# Tuning an antibody against NifU

The target is the nitrogen fixation protein NifU from Mycoplasmatota, possibly a single domain of it. The binder, an antibody Fv, is modelled against an acidic, polar loop and the strands beside it.

Target: MHFNPNQAREIIMKHYMQPNNRENLDPNQETKTYFSNTCSDKLDLQLYWDGEILKDAKFQGNGCAIFVASTDIFLSLIQNKTKTEITELAKLFNKFVNQEELSQTKINQLENLWVFYNVKTHLNRVACATLTSNTFINEK

Starting antibody: VH: EVQLQQSGAELVKPGASVKLSCTASGFTYTLRFFHWVKQRPEQGLEWIGRINTGSGETKYDPKFQGKATITADTSSNSAYLQLSSLTSEDTAVYYCSRLPTRYSEDYWGQGTLVTVSA VL: DIQMTQSPSSLSASLGGKVTITCKASQDVYKFLAWYQHKPGKGPRLLIHYASNLAPGIPSRFSGSGSGRDYSFSISNLEPEDIATYYCLQYYLPSTFGGGTKLEIK

Structure prediction before any mutation:
Amino acid sequence: MHFNPNQAREIIMKHYMQPNNRENLDPNQETKTYFSNTCSDKLDLQLYWDGEILKDAKFQGNGCAIFVASTDIFLSLIQNKTKTEITELAKLFNKFVNQEELSQTKINQLENLWVFYNVKTHLNRVACATLTSNTFINEK
Amino acid sequence: EVQLQQSGAELVKPGASVKLSCTASGFTYTLRFFHWVKQRPEQGLEWIGRINTGSGETKYDPKFQGKATITADTSSNSAYLQLSSLTSEDTAVYYCSRLPTRYSEDYWGQGTLVTVSA
Amino acid sequence: DIQMTQSPSSLSASLGGKVTITCKASQDVYKFLAWYQHKPGKGPRLLIHYASNLAPGIPSRFSGSGSGRDYSFSISNLEPEDIATYYCLQYYLPSTFGGGTKLEIK
Repeated sequence: MHFNPNQAREIIMKHYMQPNNRENLDPNQETKTYFSNTCSDKLDLQLYWDGEILKDAKFQGNGCAIFVASTDIFLSLIQNKTKTEITELAKLFNKFVNQEELSQTKINQLENLWVFYNVKTHLNRVACATLTSNTFINEK
Repeated sequence: EVQLQQSGAELVKPGASVKLSCTASGFTYTLRFFHWVKQRPEQGLEWIGRINTGSGETKYDPKFQGKATITADTSSNSAYLQLSSLTSEDTAVYYCSRLPTRYSEDYWGQGTLVTVSA
Repeated sequence: DIQMTQSPSSLSASLGGKVTITCKASQDVYKFLAWYQHKPGKGPRLLIHYASNLAPGIPSRFSGSGSGRDYSFSISNLEPEDIATYYCLQYYLPSTFGGGTKLEIK
């Protein structure tokens, strides 16, 4: 994969400084809280489903720019998708950040998540990049 | 259907305590919060407090600190309001409620009249 | 806690007219604000939630708007059934009703 680190940094900073899906959470809605096992990231997540389709997702939390940006980008990607599609996208993103061989078609499905291609060079940043997406892999 | 069913009217003496109940039925999901509201004709609606049924955490309006105690029983999907040291100012209708979210409407119980009289 | 200042405390209007009620919060409530109708002998009825979202079954002649600390509620084409007391409720931290507005229709 041809990776542009300057463009990636600009996109990460955009989603860190002006996230689209980070806002004050609804006090009357259930919040699911997740912690990273390897860093101090904390995710507070609210999901709004219509049947199997995710209609909206909002988050708060504490963490590094990689955590905030990957959360915001992933939540934007999964809007209006089914639980199954979201799980498959989360699994695909894990393969991508571990630099497994993927077709260009599969890479295109990740949209702006491509900016996290090099997070593997720092193990804590892999955990930061995948904290939010991994919450959708083992949910029943 | 979905409803919040409250206990019946209470007639109590000054200085006593009373415990009101609210039971949720027909919900397809776990109620996270029960709210209690006091209604008097001249003073309008006053929010008393709420309980988070998952954590047991309560929050109260400062006016009701020491007056009200809110508890829950998740096995019966119920919440309770205990009022202590009753005075004539505690005479009111008390509602339990699940307040609205961004994506959902609210639900209210039928109200419980508490009358404090010598 | 958050104080809610609701204005006016009472008003009188003609059938078919329009009224506007305001609520000002002591701090930002981030649109976690609802409008309720309350009639004697009945429980509160939700009209508007999240500042501007019309509750199910509520006619579009009811409307809400606002953000931050400043919120408005309007009823157009007033009908006799609109005689009631109206309340704002902030439910951001933790919850506070406004003082209410008693509406009479001539």

The target loop runs from Glu23 to Glu30, and the strands contribute Tyr48, Asp56 and Lys58. Antibody residues are marked HC (heavy chain) or LC (light chain), and unmarked ones belong to the target. Numbering is sequential along each chain.

All structures, and each swap's effect on binding, are computed rather than measured. Every round starts from the parent sequence, the best design so far.

## Round 1: HC Phe33→Gly/Arg102→Gly

Q: What happens when HC Phe33 and HC Arg102 both become glycine?

A: Predicted affinity falls sharply. HC Phe33 rests against Asn28, while HC Arg102 forms a salt bridge with Glu23 and a backbone hydrogen bond with Asp26. Without these side chains the antibody cannot be placed reliably, and either loss could be responsible.

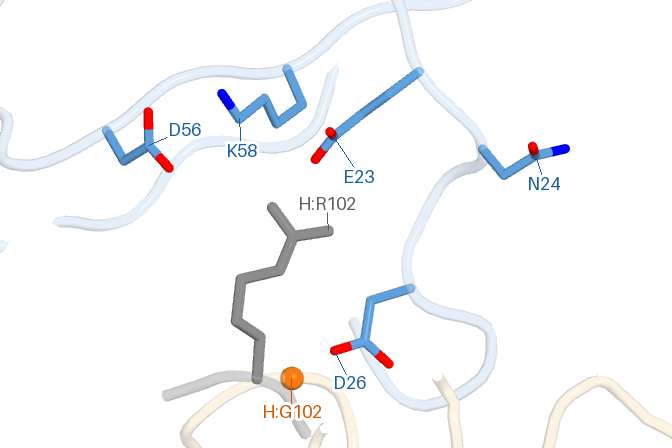
HC Arg102→Gly overlaid on the parent pose, with the old side chain gray, the new residue orange, and target Glu23, Asp26 and Lys58 blue. Here and below, any dashes link polar atoms that lie close in one sampled model; the text counts only contacts that most of the models share.

## Round 2: LC Tyr30→Leu/Phe32→Leu

Q: How do two leucines compare with these CDR-L1 aromatics?

A: They score far below the parent sequence. LC Tyr30 lies against Asn24, and LC Phe32 covers Asn24 through Pro27. The variant has no dependable pose, suggesting that hydrophobicity alone cannot replace a broad, flat ring here.

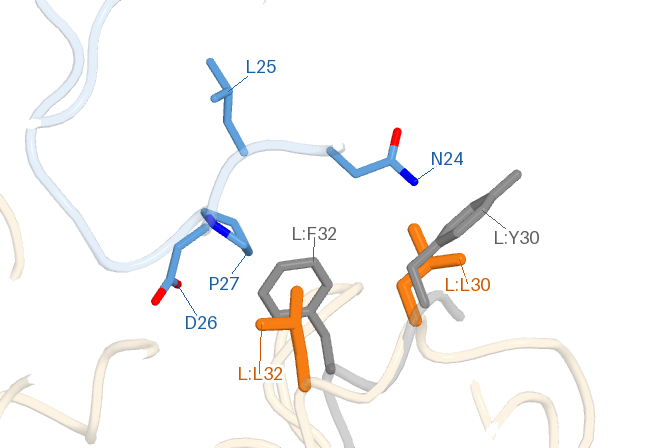
LC Tyr30→Leu/Phe32→Leu beside target Asn24 through Pro27.

## Round 3: HC Thr101→Ser/Tyr103→Gly

Q: What comes of placing serine and glycine in CDR-H3?

A: The pair is expected to hurt. HC Thr101 touches Asn28 and Gln29, while HC Tyr103 leans on Tyr48 and Asp56 and hydrogen-bonds to the latter. The new pose is uncertain, and losing the tyrosine, the larger chemical change, is the likelier cause.

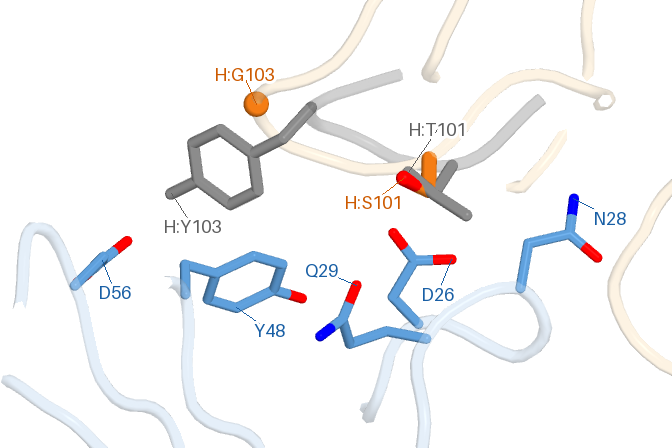
HC Thr101→Ser/Tyr103→Gly near target Asn28, Gln29, Tyr48 and Asp56.

## Round 4: LC Asn53→Ser/Tyr91→Trp

Q: What does serine in CDR-L2 do alongside tryptophan in CDR-L3?

A: Predicted affinity rises sharply, and this becomes the parent sequence. LC Tyr91 only grazes Asp26 through Asn28, whereas tryptophan, with its larger ring and NH donor, hydrogen-bonds to Asp26 and presses against Asn28. LC position 53 has no stable target contact before or after, though an indirect contribution remains possible.

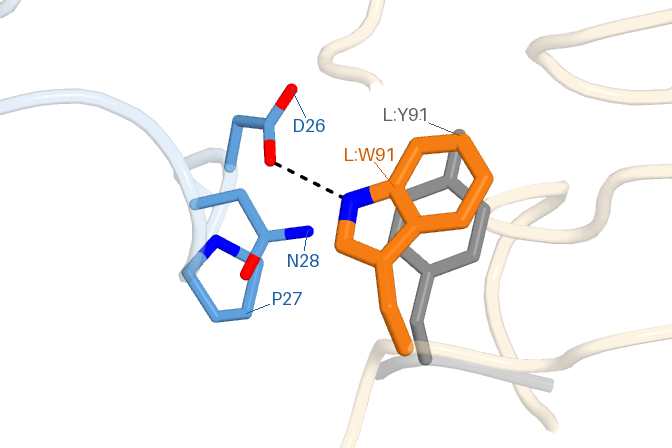
LC Tyr91→Trp beside target Asp26, Pro27 and Asn28.

## Round 5: HC Tyr103→Thr/LC Tyr30→Gln

Q: What if these tyrosines become threonine and glutamine?

A: The change is computed to be very unfavorable. LC Gln30 keeps the contact with Asn24 and adds a hydrogen bond. HC Thr103 still meets Tyr48 but no longer reaches Asp56, a loss that may outweigh the gain.

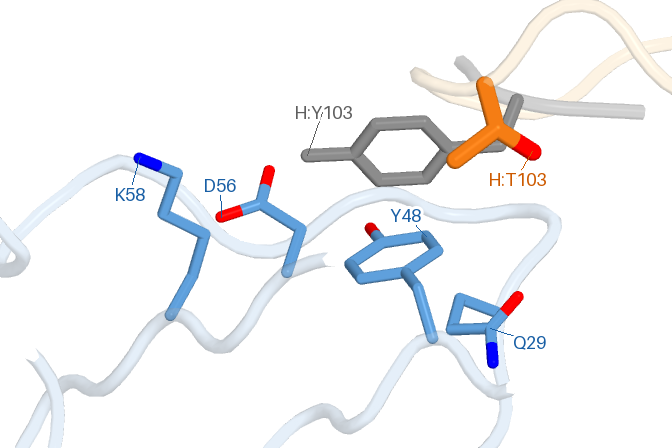
HC Tyr103→Thr near target Tyr48 and Asp56.

## Round 6: HC Thr101→Arg/Arg102→Asn

Q: Suppose arginine moves one position earlier, leaving asparagine in its place?

A: This is expected to reduce affinity greatly. In the parent sequence, HC Thr101 meets Asn28 and HC Arg102 pairs with Glu23. No convincing pose emerges despite unchanged net charge, so the placement of charge and bulk probably matters.

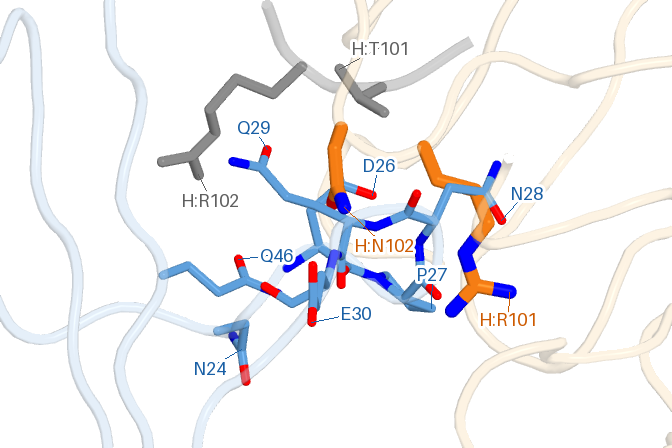
HC Thr101→Arg/Arg102→Asn overlaid on the parent pose, near target Asp26 through Glu30.

## Round 7: HC His35→Ile/Tyr103→Leu

Q: How do isoleucine and leucine fare at these positions?

A: They score far below the parent sequence. Neither side chain can hydrogen-bond: HC Ile35 loses histidine's bond to Asn28, and HC Leu103 keeps Tyr48 but gives up Asp56. The antibody also shifts on the target.

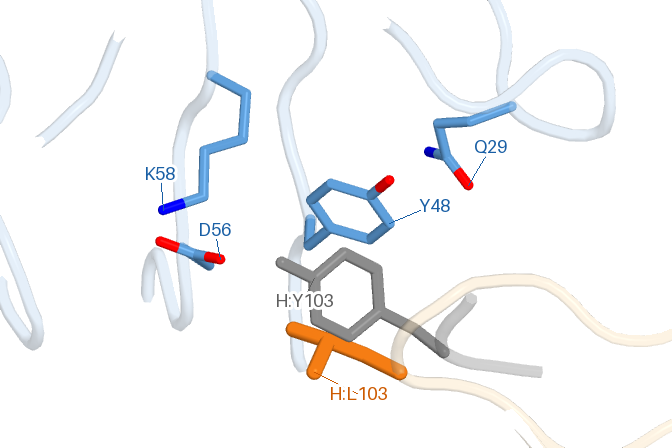
HC Tyr103→Leu near target Tyr48 and Asp56.

## Round 8: HC Leu99→Phe/Pro100→Gly

Q: What follows from phenylalanine and glycine early in CDR-H3?

A: Predicted affinity falls steeply. HC position 99 only brushes Asn28 either way. HC Gly100 loses proline's backbone hydrogen bond to Asn28, and the one from HC Arg102 to Asp26 also disappears. Proline's rigidity may hold this backbone in shape.

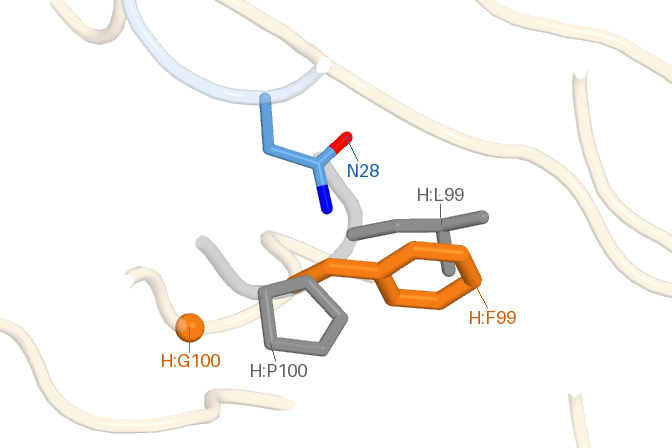
HC Leu99→Phe/Pro100→Gly beside target Asn28.

## Round 9: HC Arg102→His/Tyr103→Asp

Q: What about histidine and aspartate further along that loop?

A: They are expected to hurt badly. The residues that engage Glu23 and Asp56 are both replaced, and no reliable pose is found. Removing a positive charge and adding a negative one plausibly suits this acidic surface poorly.

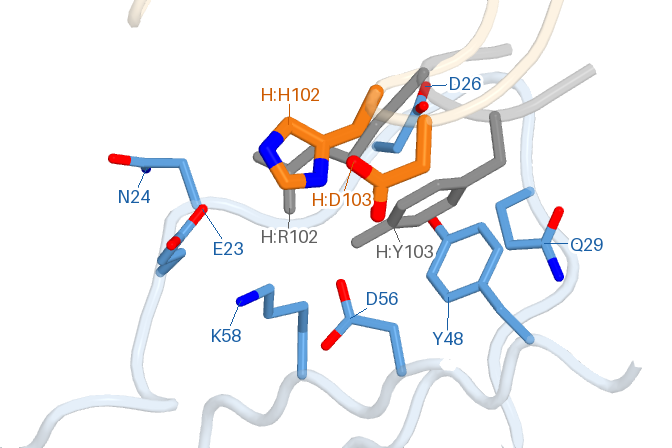
HC Arg102→His/Tyr103→Asp near target Glu23, Tyr48 and Asp56.

## Round 10: LC Trp91→Tyr/Tyr92→Gly

Q: What if LC position 91 returns to tyrosine while its neighbor becomes glycine?

A: Predicted affinity is about unchanged, and the parent sequence stays. LC Tyr91 loses tryptophan's hydrogen bond to Asp26 and its packing against Asn28. LC Gly92 skims Pro27, where tyrosine skims both Asn24 and Pro27. These contacts do not explain the tie, which cautions against crediting tryptophan alone for round 4.

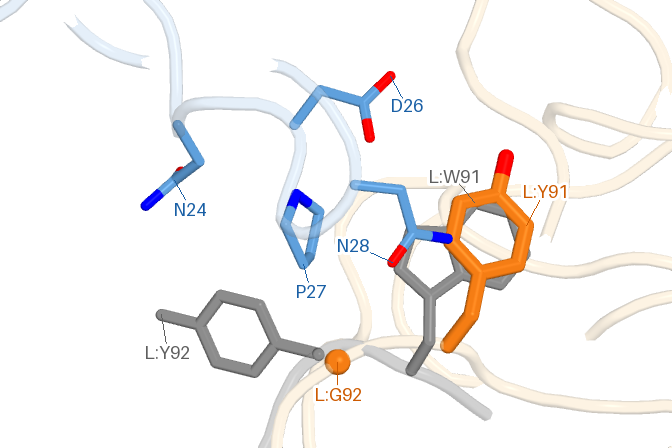
LC Trp91→Tyr/Tyr92→Gly beside target Asn24, Asp26, Pro27 and Asn28.

## Round 11: HC Leu99→Tyr/Tyr103→Asn

Q: How does CDR-H3 respond to gaining one tyrosine and trading another for asparagine?

A: The result is computed to be strongly unfavorable. HC Leu99 has little contact to lose, whereas HC Tyr103 spans Tyr48 and Asp56. Asparagine may be too short for that role, though the variant's pose is too uncertain to tell.

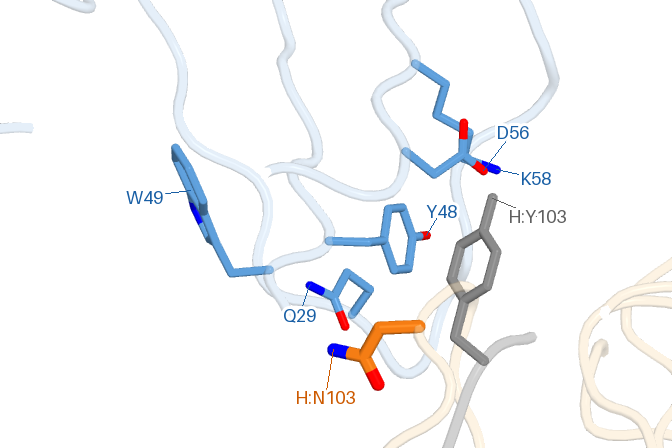
HC Tyr103→Asn near target Tyr48 and Asp56.

## Round 12: HC Phe33→Val/LC Phe32→Ile

Q: What happens when valine and isoleucine replace these phenylalanines?

A: Predicted affinity falls a long way. Between them, the rings cover Asn24 through Asn28, and without them no trustworthy pose appears. Smaller, branched side chains probably cannot cover the same surface.

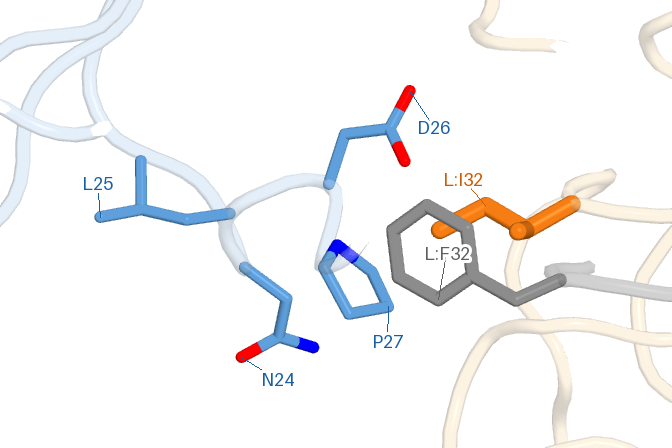
LC Phe32→Ile beside target Asn24 through Pro27.

## Round 13: LC Tyr30→Ser/Tyr92→Gly

Q: What comes of shrinking these tyrosines to serine and glycine?

A: The pair is expected to enhance affinity and enters the parent sequence. LC Ser30 exchanges packing against Asn24 for a hydrogen bond, while LC Gly92 gives up only a faint touch of Asn24. LC Trp91 now also nestles against Asp26 and Pro27, perhaps because less surrounding bulk lets it settle closer.

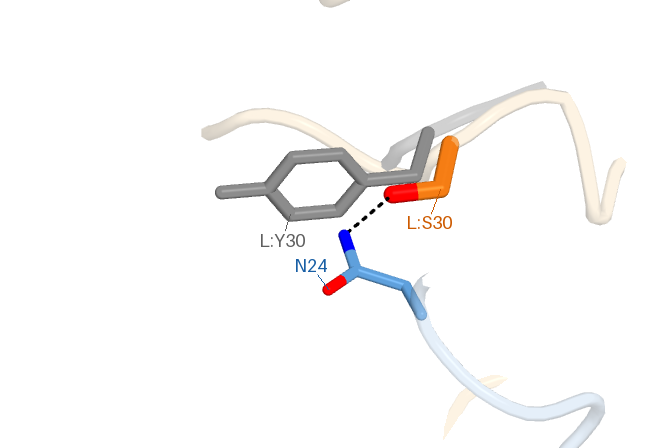
LC Tyr30→Ser beside target Asn24.

## Round 14: HC Pro100→Gly/Arg102→Ala

Q: How do glycine and alanine perform at these CDR-H3 positions?

A: They score far below the new parent sequence. The original residues make backbone hydrogen bonds to Asn28 and Asp26, plus the Glu23 salt bridge. The variant has no clear pose, consistent with a looser loop and a missing charge.

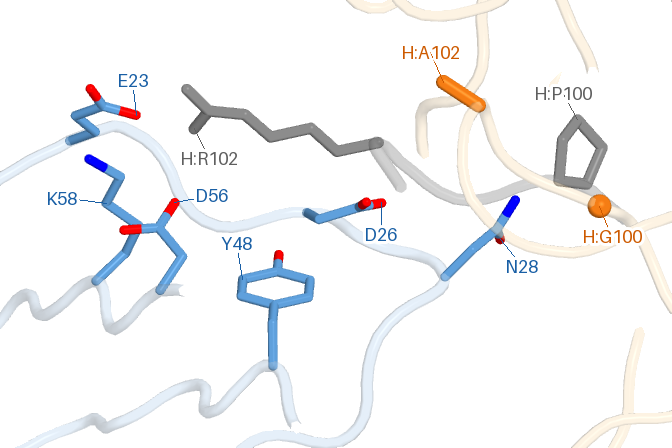
HC Pro100→Gly/Arg102→Ala overlaid on the parent pose, near target Glu23, Asp26 and Asn28.

## Round 15: HC Arg102→Phe/Tyr103→Arg

Q: Suppose ring and charge trade places, with phenylalanine preceding arginine?

A: Predicted affinity falls. HC Phe102 keeps the backbone bond to Asp26 and meets Tyr48 and Lys58, while HC Arg103 retains tyrosine's packing and forms a salt bridge with Asp56. LC Ser30 also adds contact with Asn24. These gains apparently fail to repay the loss of the Glu23 salt bridge and of LC Trp91's packing against Asp26.

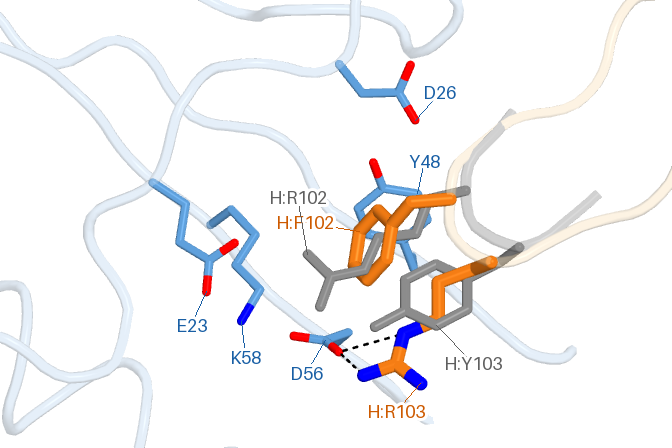
HC Arg102→Phe/Tyr103→Arg near target Glu23, Tyr48, Asp56 and Lys58.

## Round 16: HC Thr101→His/Arg102→Tyr

Q: What do histidine and tyrosine do side by side here?

A: They are expected to hurt greatly. HC His101 adds Tyr48 to threonine's Asn28 contact. HC Tyr102 touches Tyr48 and hydrogen-bonds to Asp56, while HC Tyr103 loses its own Asp56 bond and picks up Lys55. Again the Glu23 salt bridge and LC Trp91's packing against Asp26 vanish, which may outweigh the additions.

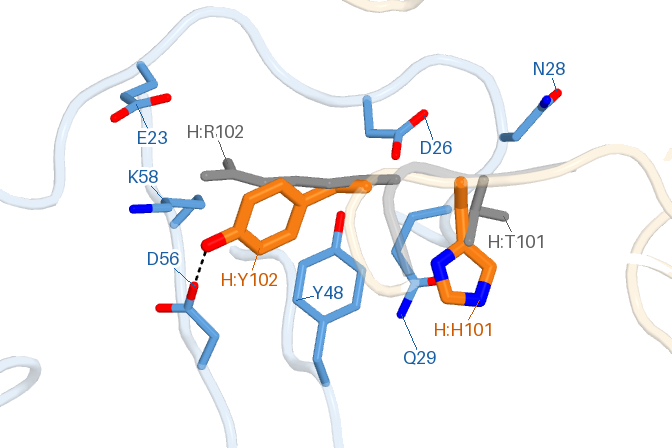
HC Thr101→His/Arg102→Tyr near target Glu23, Asn28, Tyr48 and Asp56.

## What this target wants

The best design comes from round 13. It carries LC Tyr30→Ser/Asn53→Ser/Tyr91→Trp/Tyr92→Gly, scores far above the start, and has a confidently predicted interface.

Final antibody: VH: EVQLQQSGAELVKPGASVKLSCTASGFTYTLRFFHWVKQRPEQGLEWIGRINTGSGETKYDPKFQGKATITADTSSNSAYLQLSSLTSEDTAVYYCSRLPTRYSEDYWGQGTLVTVSA VL: DIQMTQSPSSLSASLGGKVTITCKASQDVSKFLAWYQHKPGKGPRLLIHYASSLAPGIPSRFSGSGSGRDYSFSISNLEPEDIATYYCLQWGLPSTFGGGTKLEIK

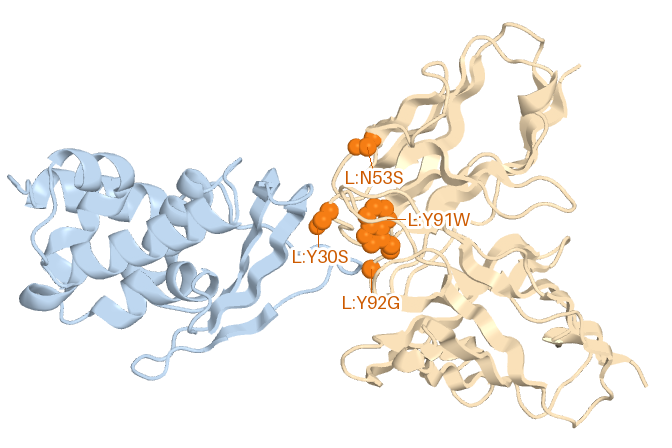
The final complex, with the target pale blue, the antibody pale orange, and changed side chains as orange spheres.

The predictions favor leaving CDR-H3 intact: rigid HC Pro100 and compact HC Thr101 at Asn28, positive HC Arg102 for Glu23 despite nearby Lys58, and HC Tyr103 with a ring for Tyr48 and a hydroxyl for Asp56. They also favor aromatic cover of the target loop by HC Phe33, LC Phe32 and LC Trp91, accompanied by small residues at LC positions 30 and 92, the former able to hydrogen-bond to Asn24. HC Arg32 pairs with Glu30, and HC Arg50 and LC Leu93 meet Pro27, though these three are untested.

The predictions discourage making the phenylalanines aliphatic, putting glycine or negative charge into CDR-H3, and trading the Glu23 salt bridge for extra packing. Because every swap is tested with a partner, each preference at a single position remains an inference.